The starting design is a 64-residue minibinder of three helices, modelled against a putative antitoxin of the TIGR02293 family from the Bacteroidota/Chlorobiota group.

Target sequence: MSDSFNTENLSGAVQSAARKYEITPNNTLAMVQIAKDGMPASAFAELLHITGLTKDELAAVLGLSYKTVQRYEKENKRFNALNSEQLAKIIALYQKANEIFTDLNAFNRWLRKPAYGLGDQVPVSLLSTSGGIDLIREELIRIEYGALA

Starting binder sequence: MEEYYEMLNKMLEAGYLTKREYKKLKELIEEADALPEGSPKRERIIARIEEIMEKILRRNGEIQ

This is the structural model for those sequences.
Amino acid sequence: MSDSFNTENLSGAVQSAARKYEITPNNTLAMVQIAKDGMPASAFAELLHITGLTKDELAAVLGLSYKTVQRYEKENKRFNALNSEQLAKIIALYQKANEIFTDLNAFNRWLRKPAYGLGDQVPVSLLSTSGGIDLIREELIRIEYGALA
Amino acid sequence: MEEYYEMLNKMLEAGYLTKREYKKLKELIEEADALPEGSPKRERIIARIEEIMEKILRRNGEIQ
């Protein structure tokens, strides 16, 4: 029939991941605690589904090979503080996008094309740093109100 | 006014719109549709609709 499973799955998947990992938008203290506790390897798999990135692309975002991520999964290891913060911030970014956009597939397409408000940078390339993720979030806030200003 | 409803639906299907943009554009189109053709107020609302649509299309890479 229609391919609506992917659309509903993304919004629900984001909400489920945020609930599962106790990610609270705009809560810096919660983010610090998540980084200290470490995110489990399962968060990587959830973000593969949500973002549509290949396994090698998402591993590269974390500065890891996918082979390393697979080893973490097998050994039930948690990501270090830096990668855990990245994963949590990306989930929080998608929570914000879910509030703003009618369709998260549209957000995923936007992430992959040069963005006017980011100096024509491709937003997906900014996911590799905490500051880059913050820049994307700031742009989403501008988008939320900018066309209507 | 049918042209603006049609464009709004195309933009929605393409995934170009935020939730607030869809709501606001629909509201503006309906408001203009209720006014007499040629009235200054109607013309101002249509200009606003076109301004908003232009910003959205530029943001989505459809125009320069």

The binder spans two patches. Its Leu12, Leu17, Thr18 and Lys19 meet the target's stretch from Asn98 to Thr102, while its second and third helices gather around the target's tail, from Ile143 to Ala149. All structures and outcomes here are computed predictions, and real binding may differ.

## Variant 1: I52V and R59V

Two residues of the binder's third helix become valine: Ile52, which rests on target Leu148, and Arg59, which lies against target Ile143. Predicted affinity is lower than for the starting design, which is retained. The variant cannot be placed reliably on the target. Valine may be too short to reach the tail, though either change could be responsible.

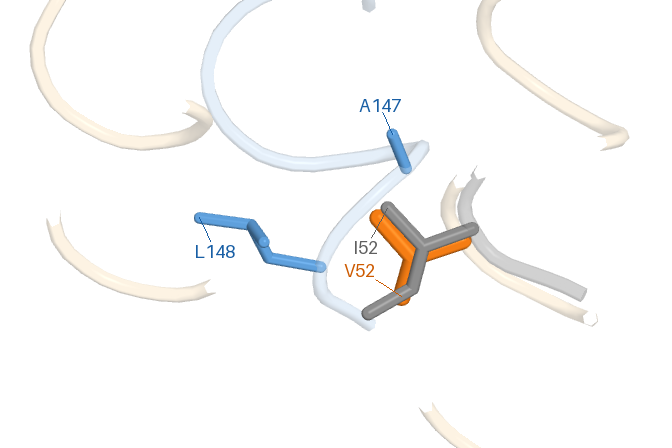
I52V beside target Ala147 and Leu148, with the old side chain gray, the new one orange and target residues blue. In every panel, a dashed line is a polar contact in that particular model; the text follows the consensus of the predictions, so the two can differ.

## Variant 2: R58K

Arg58, in the binder's third helix, has no consistent contact with the target and becomes lysine. Predicted binding is essentially unchanged, so the starting design stays. Lysine finds no partner either, as might be expected when one positive side chain replaces another outside the main interface.

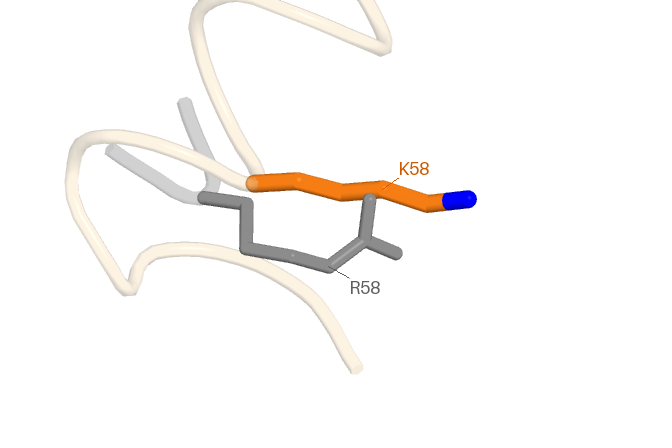
R58K, with no target residue near enough to draw.

## Variant 3: N9R and E13Q

These changes replace Asn9 and Glu13 in the binder's first helix, neither of which steadily engages the target. The variant scores above the start and becomes the best design so far.

Arg9 remains free, but Gln13 forms a backbone hydrogen bond with target Arg109. Target Lys113 gains a backbone hydrogen bond with binder Ala14 and a contact with binder Tyr16, and binder Arg20 meets target Leu148. The pair may help this end of the helix settle against the target.

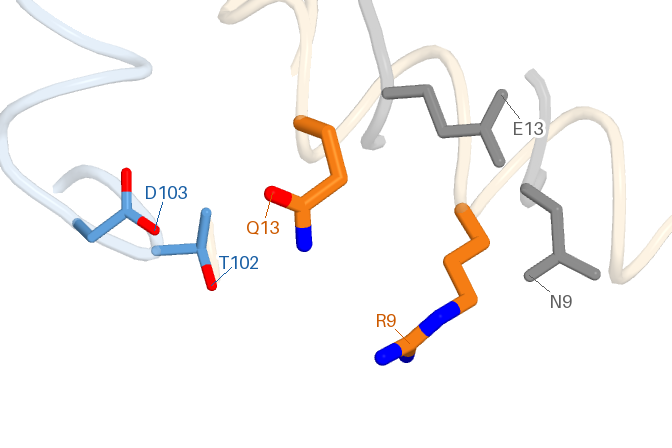
E13Q and N9R near target Thr102 and Asp103, with the old binder laid onto the new pose.

## Variant 4: E50K

This change reverses the charge of binder Glu50, a third-helix residue with no regular target partner. The variant ranks lower than the best design so far and is dropped. Lys50 also stays clear of the target, yet both contacts with target Lys113 disappear, as does a hydrogen bond from binder Arg20 to the backbone of target Glu144. The effect appears to be indirect.

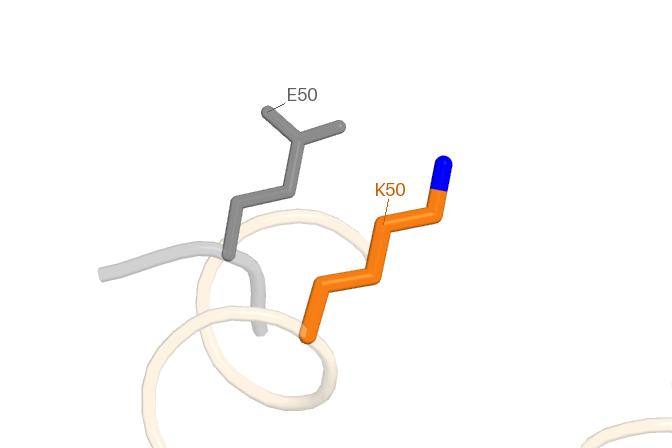
E50K, with no target residue in drawing range.

## Variant 5: E21H

Histidine replaces Glu21, which reaches from the binder's second helix to target Ala147 and Leu148. Predicted binding is sharply reduced, and glutamate stays. No dependable arrangement of the complex emerges. A rigid, mostly neutral ring may lack the shape or the charge that suits this spot beside the tail.

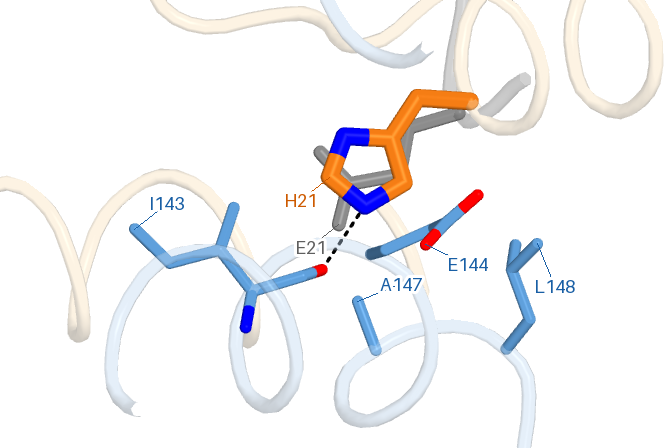
E21H with target Ile143, Glu144, Ala147 and Leu148.

## Variant 6: Y4F

Tyr4, in the binder's first helix and without a lasting target contact, loses its hydroxyl group. Predicted affinity is higher, and the change is carried forward. Phe4 remains off the interface, while binder Lys19 adds a contact with target Glu99. The more hydrophobic ring might improve the binder's internal packing, although the contacts do not establish this.

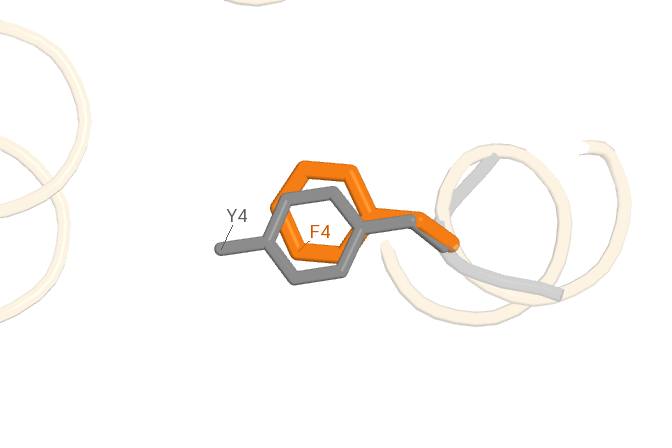
Y4F, with no target residue close enough to show.

## Variant 7: Y16W and R59F

Binder Tyr16, in the loop after the first helix, leans on target Lys113, and binder Arg59 on target Ile143. With tryptophan and phenylalanine in their places, the variant scores far below the best design so far and is discarded. Its position on the target becomes uncertain. A larger ring may crowd the loop, or phenylalanine may substitute poorly for a flexible, charged arginine.

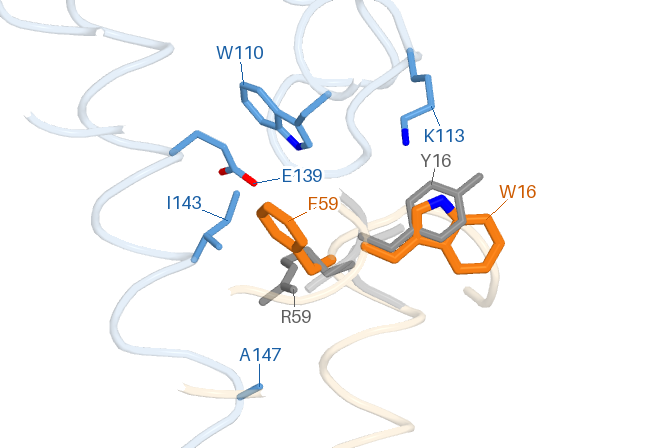
R59F and Y16W laid onto the earlier design's pose, with target Trp110, Lys113, Glu139, Ile143 and Ala147.

## Variant 8: L12F and E21D

Binder Leu12, which contacts target Thr102 from the first helix, grows to phenylalanine, while Glu21, against target Ala147 and Leu148, shortens to aspartate. Predicted affinity is much lower, and neither change is kept. The binder has no well-defined placement. Aspartate preserves the charge, so lost reach at position 21 or excess bulk at position 12 are plausible causes.

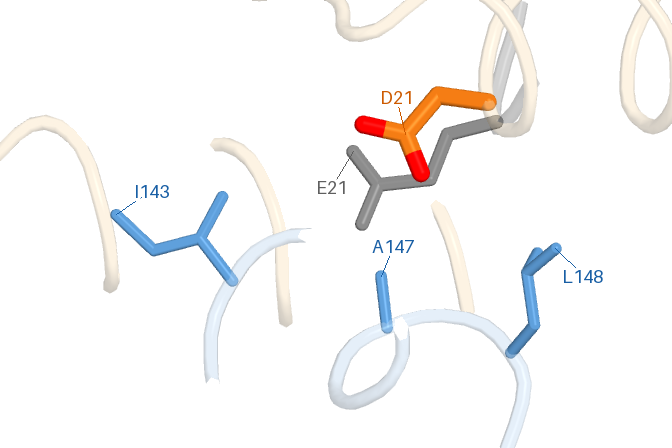
E21D with target Ile143, Ala147 and Leu148.

## Variant 9: I56V

Ile56, in the binder's third helix, grazes target Ala147 and is trimmed by one carbon. The variant ranks about level with the best design so far and is not adopted. Valine makes the same light contact, suggesting that the extra carbon contributes little.

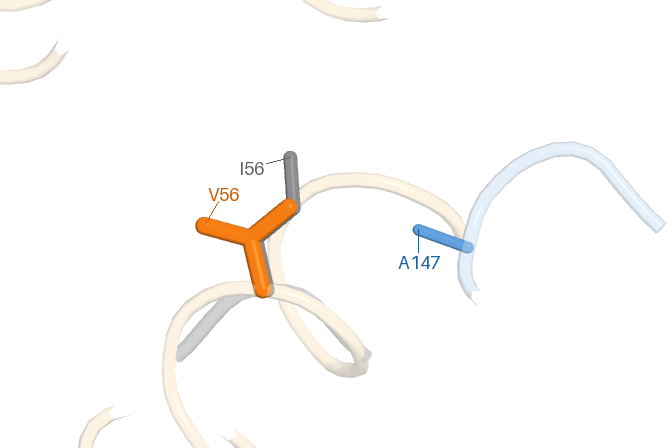
I56V next to target Ala147.

## Variant 10: I52L

Binder Ile52, seated against target Leu148, becomes its isomer leucine. This variant ranks far lower, so isoleucine remains. The prediction no longer settles on a trustworthy complex. Since the two residues share their size and hydrophobic character, the position of the branch probably matters, either against the target or within the binder.

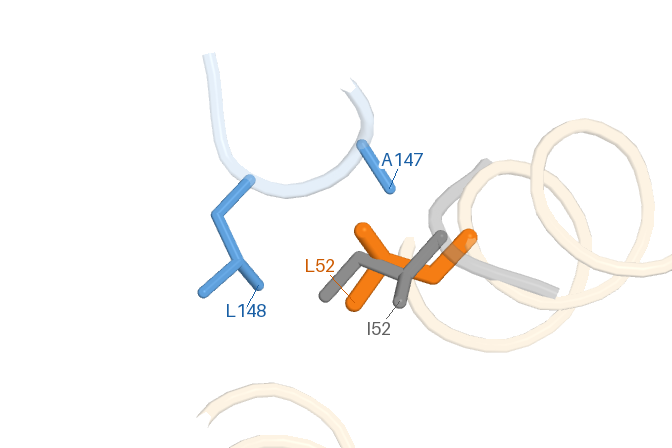
I52L beside target Ala147 and Leu148.

## Variant 11: L12A and R20E

Binder Leu12, on target Thr102, shrinks to alanine. Arg20 in the second helix, which brushes target Glu144, Tyr145 and Leu148, becomes glutamate. Predicted binding is greatly reduced, and both changes are rejected. The binding geometry is left unresolved. Alanine may give up useful packing, and the new glutamate may repel target Glu144.

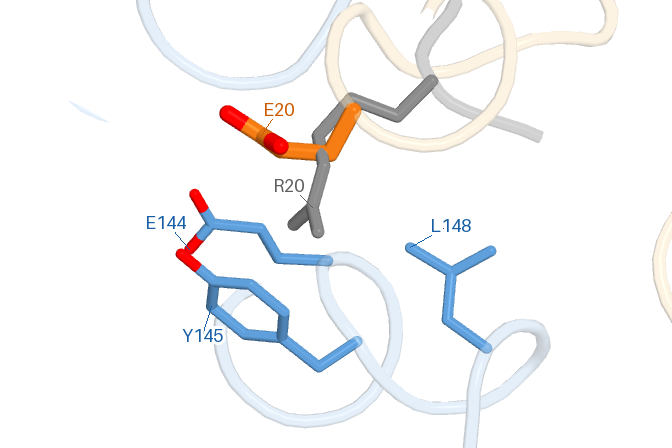
R20E with target Glu144, Tyr145 and Leu148.

## Variant 12: R58L

In the best design so far, binder Arg58 just reaches target Tyr116. Replacing it with leucine leaves predicted binding about unchanged, and arginine is retained. Leucine keeps the same marginal contact. Together with the lysine variant, this suggests that neither charge nor exact shape matters much here.

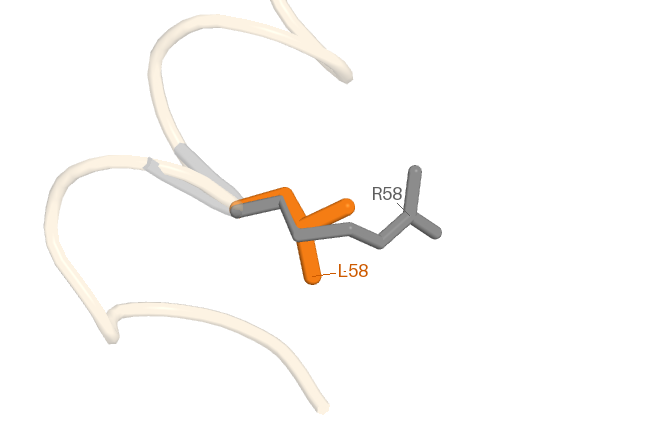
R58L, with no target residue near enough to appear.

## Variant 13: Y16W and K19F

Tryptophan replaces binder Tyr16 beside target Lys113, and phenylalanine replaces Lys19 in the second helix. That lysine lies along target Glu99 through Thr102, hydrogen bonds to the backbone of target Asn98, and shares a backbone-to-backbone hydrogen bond with target Ile100.

The variant scores far below the best design so far and is set aside. It has no reliable docking position. A phenyl ring cannot replace lysine as a hydrogen bond donor, which could explain the drop, but Y16W is also suspect, having appeared in two unfavorable pairs.

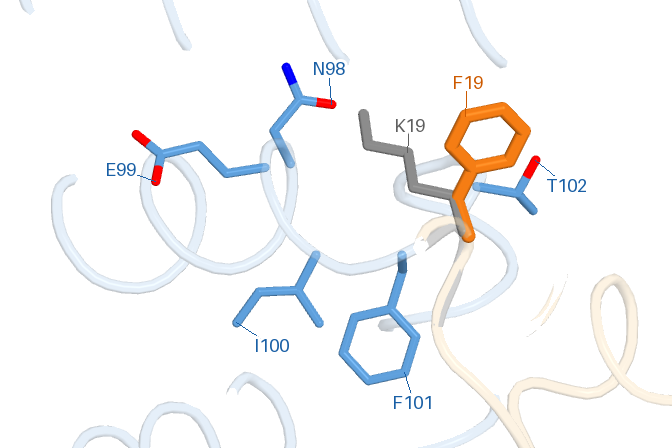
K19F laid onto the earlier design's pose, with target Asn98 through Thr102.

## Variant 14: G15F

Gly15, in the binder's first loop, lightly contacts target Phe101, Ala106 and Trp110, and becomes phenylalanine. Predicted affinity is far lower, so glycine stays.

Phe15 presses against target Asp103, Ala106 and Arg109 and makes a backbone hydrogen bond with that arginine. However, binder Gln13 loses its own bond to the arginine, and both contacts with target Lys113 vanish. The ring seems to gain its contacts at its neighbors' expense, perhaps by distorting a turn that needs glycine.

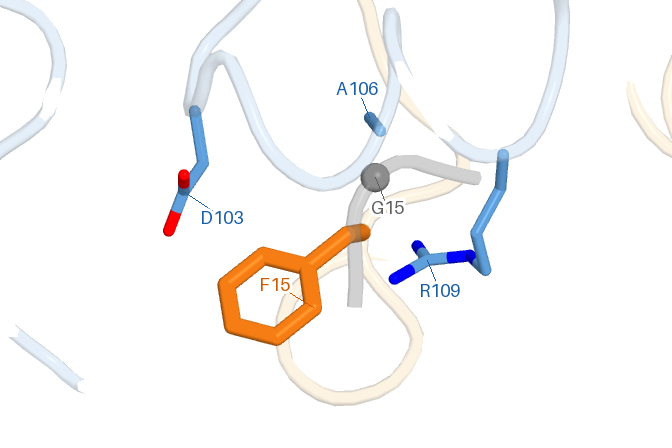
G15F with target Asp103, Ala106 and Arg109, the old binder laid onto the new pose.

## Variant 15: S39D

Aspartate replaces Ser39, which lies off the interface in the loop before the binder's third helix. The variant ranks higher and becomes the best design so far. Asp39 gains no stable target partner, so contacts do not explain the result. Aspartate often stabilizes the start of a helix, which is one possibility here.

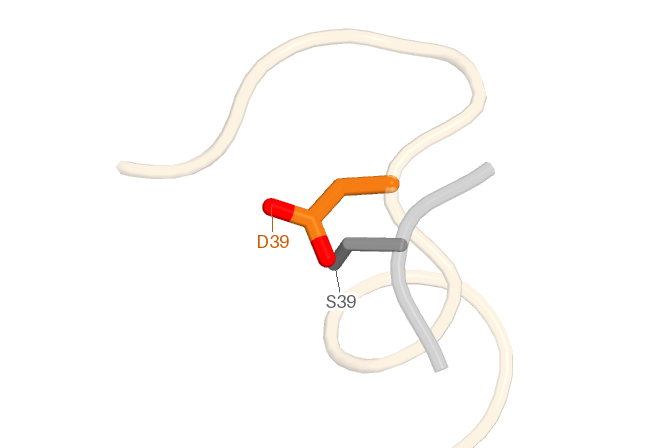
S39D, with no target residue within drawing distance.

## Variant 16: E6K and Y16L

Binder Glu6, a first-helix residue with no persistent target contact, becomes lysine, and Tyr16, against target Lys113, becomes leucine. Predicted binding is improved, and both changes are kept. Neither new residue holds a steady contact with the target. The tyrosine's contact thus appears dispensable, but the source of the gain is unclear.

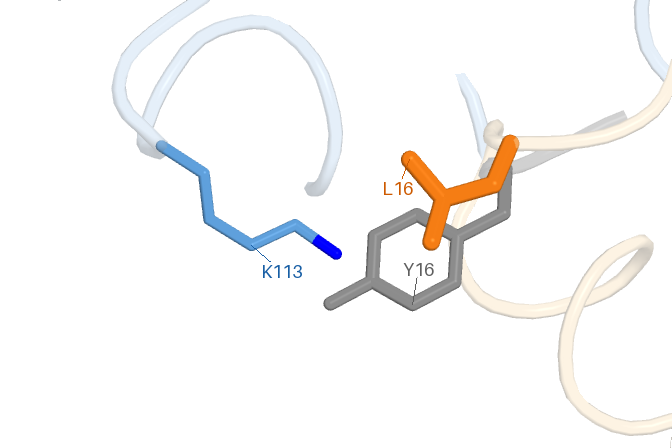
Y16L near target Lys113.

## Variant 17: A14L and K41E

Ala14, in the binder's first helix, has a backbone hydrogen bond with target Lys113, while Lys41 in its third helix has no regular target partner. With leucine and glutamate there, the variant scores above the best design so far and replaces it.

Leu14 skims target Ala106, Arg109, Trp110 and Lys113 in place of the earlier bond, and binder Arg20 gains a salt bridge with target Glu144. Broader coverage or this charge pair may account for the gain, though neither change is tested alone.

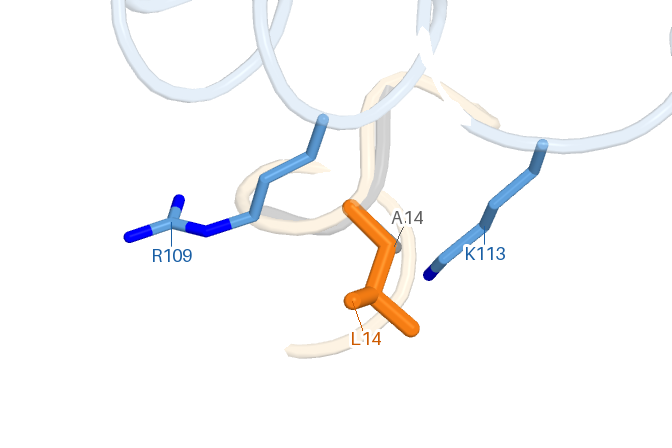
A14L beside target Arg109 and Lys113.

## Variant 18: L12P and Q13F

Proline replaces binder Leu12, which rests on target Thr102, and phenylalanine replaces Gln13, which has a backbone hydrogen bond with target Arg109. Predicted affinity is much lower, and the pair is dropped.

The binder shifts on the target. Phe13 keeps the backbone bond, but Pro12 only grazes target Thr102, Asp103, Ala106 and Arg109. Binder Leu16 now meets target Phe101, Phe107 and Trp110, while binder Arg20 loses its salt bridge and Lys55 lets go of target Ala147 and Ala149. Proline may bend the first helix, loosening the hold on the target's tail.

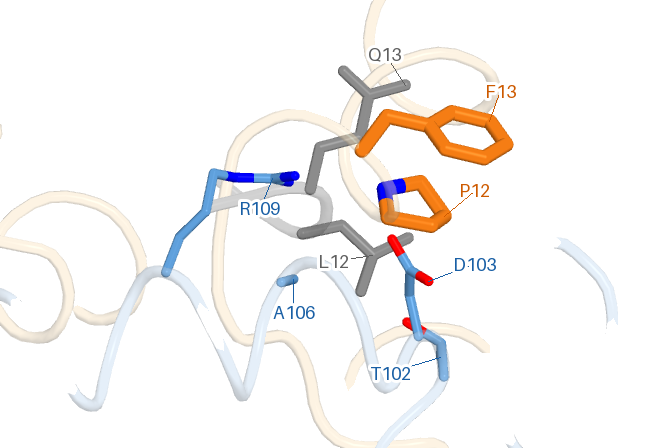
L12P and Q13F with target Thr102, Asp103, Ala106 and Arg109.

## What the predictions favor

The best design overall is variant 17, carrying Y4F, E6K, N9R, E13Q, A14L, Y16L, S39D and K41E. It ranks far higher than the start, and its interface is predicted with confidence.

Final binder sequence: MEEFYKMLRKMLQLGLLTKREYKKLKELIEEADALPEGDPERERIIARIEEIMEKILRRNGEIQ

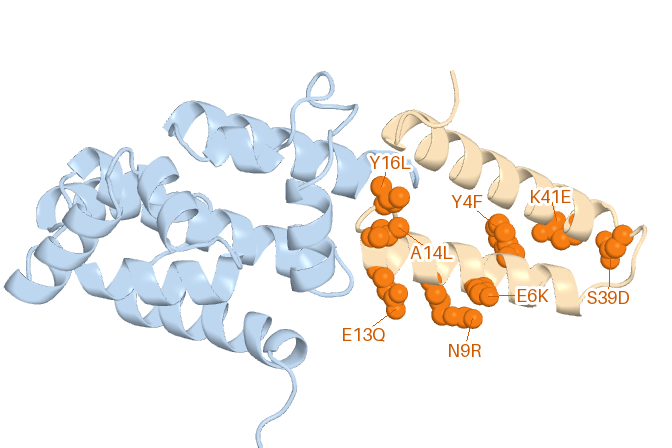
The whole final complex, with the target pale blue, the binder pale orange and side chains that differ from the start as orange spheres.

The predictions favor a binder that holds both target patches at once. Along target Asn98 to Thr102, that means a medium-sized aliphatic Leu12, the small Thr18 and a long, hydrogen-bonding Lys19. Nearby, they favor glycine at binder position 15 and a backbone bond from position 13 to target Arg109, with leucine accepted at 14 and 16.

At the target's tail, the clearest preferences are for the binder's beta-branched Ile52 and flexible, acidic Glu21. Binder Lys24, Ile56 and Arg59 add packing, Arg48 and Lys55 hydrogen bond to the tail's backbone, and a positive Arg20 pairs with target Glu144. Positions 56 and 58 tolerate the substitutions tried, and changes away from the interface can help, as Y4F and S39D do.

The changes to avoid are a bulky ring at binder position 15, histidine at 21, leucine at 52 and lysine at 50. With less certainty, because they come only in pairs, the predictions also disfavor tryptophan at 16 and the tested replacements of Leu12, Lys19, Arg20 and Arg59.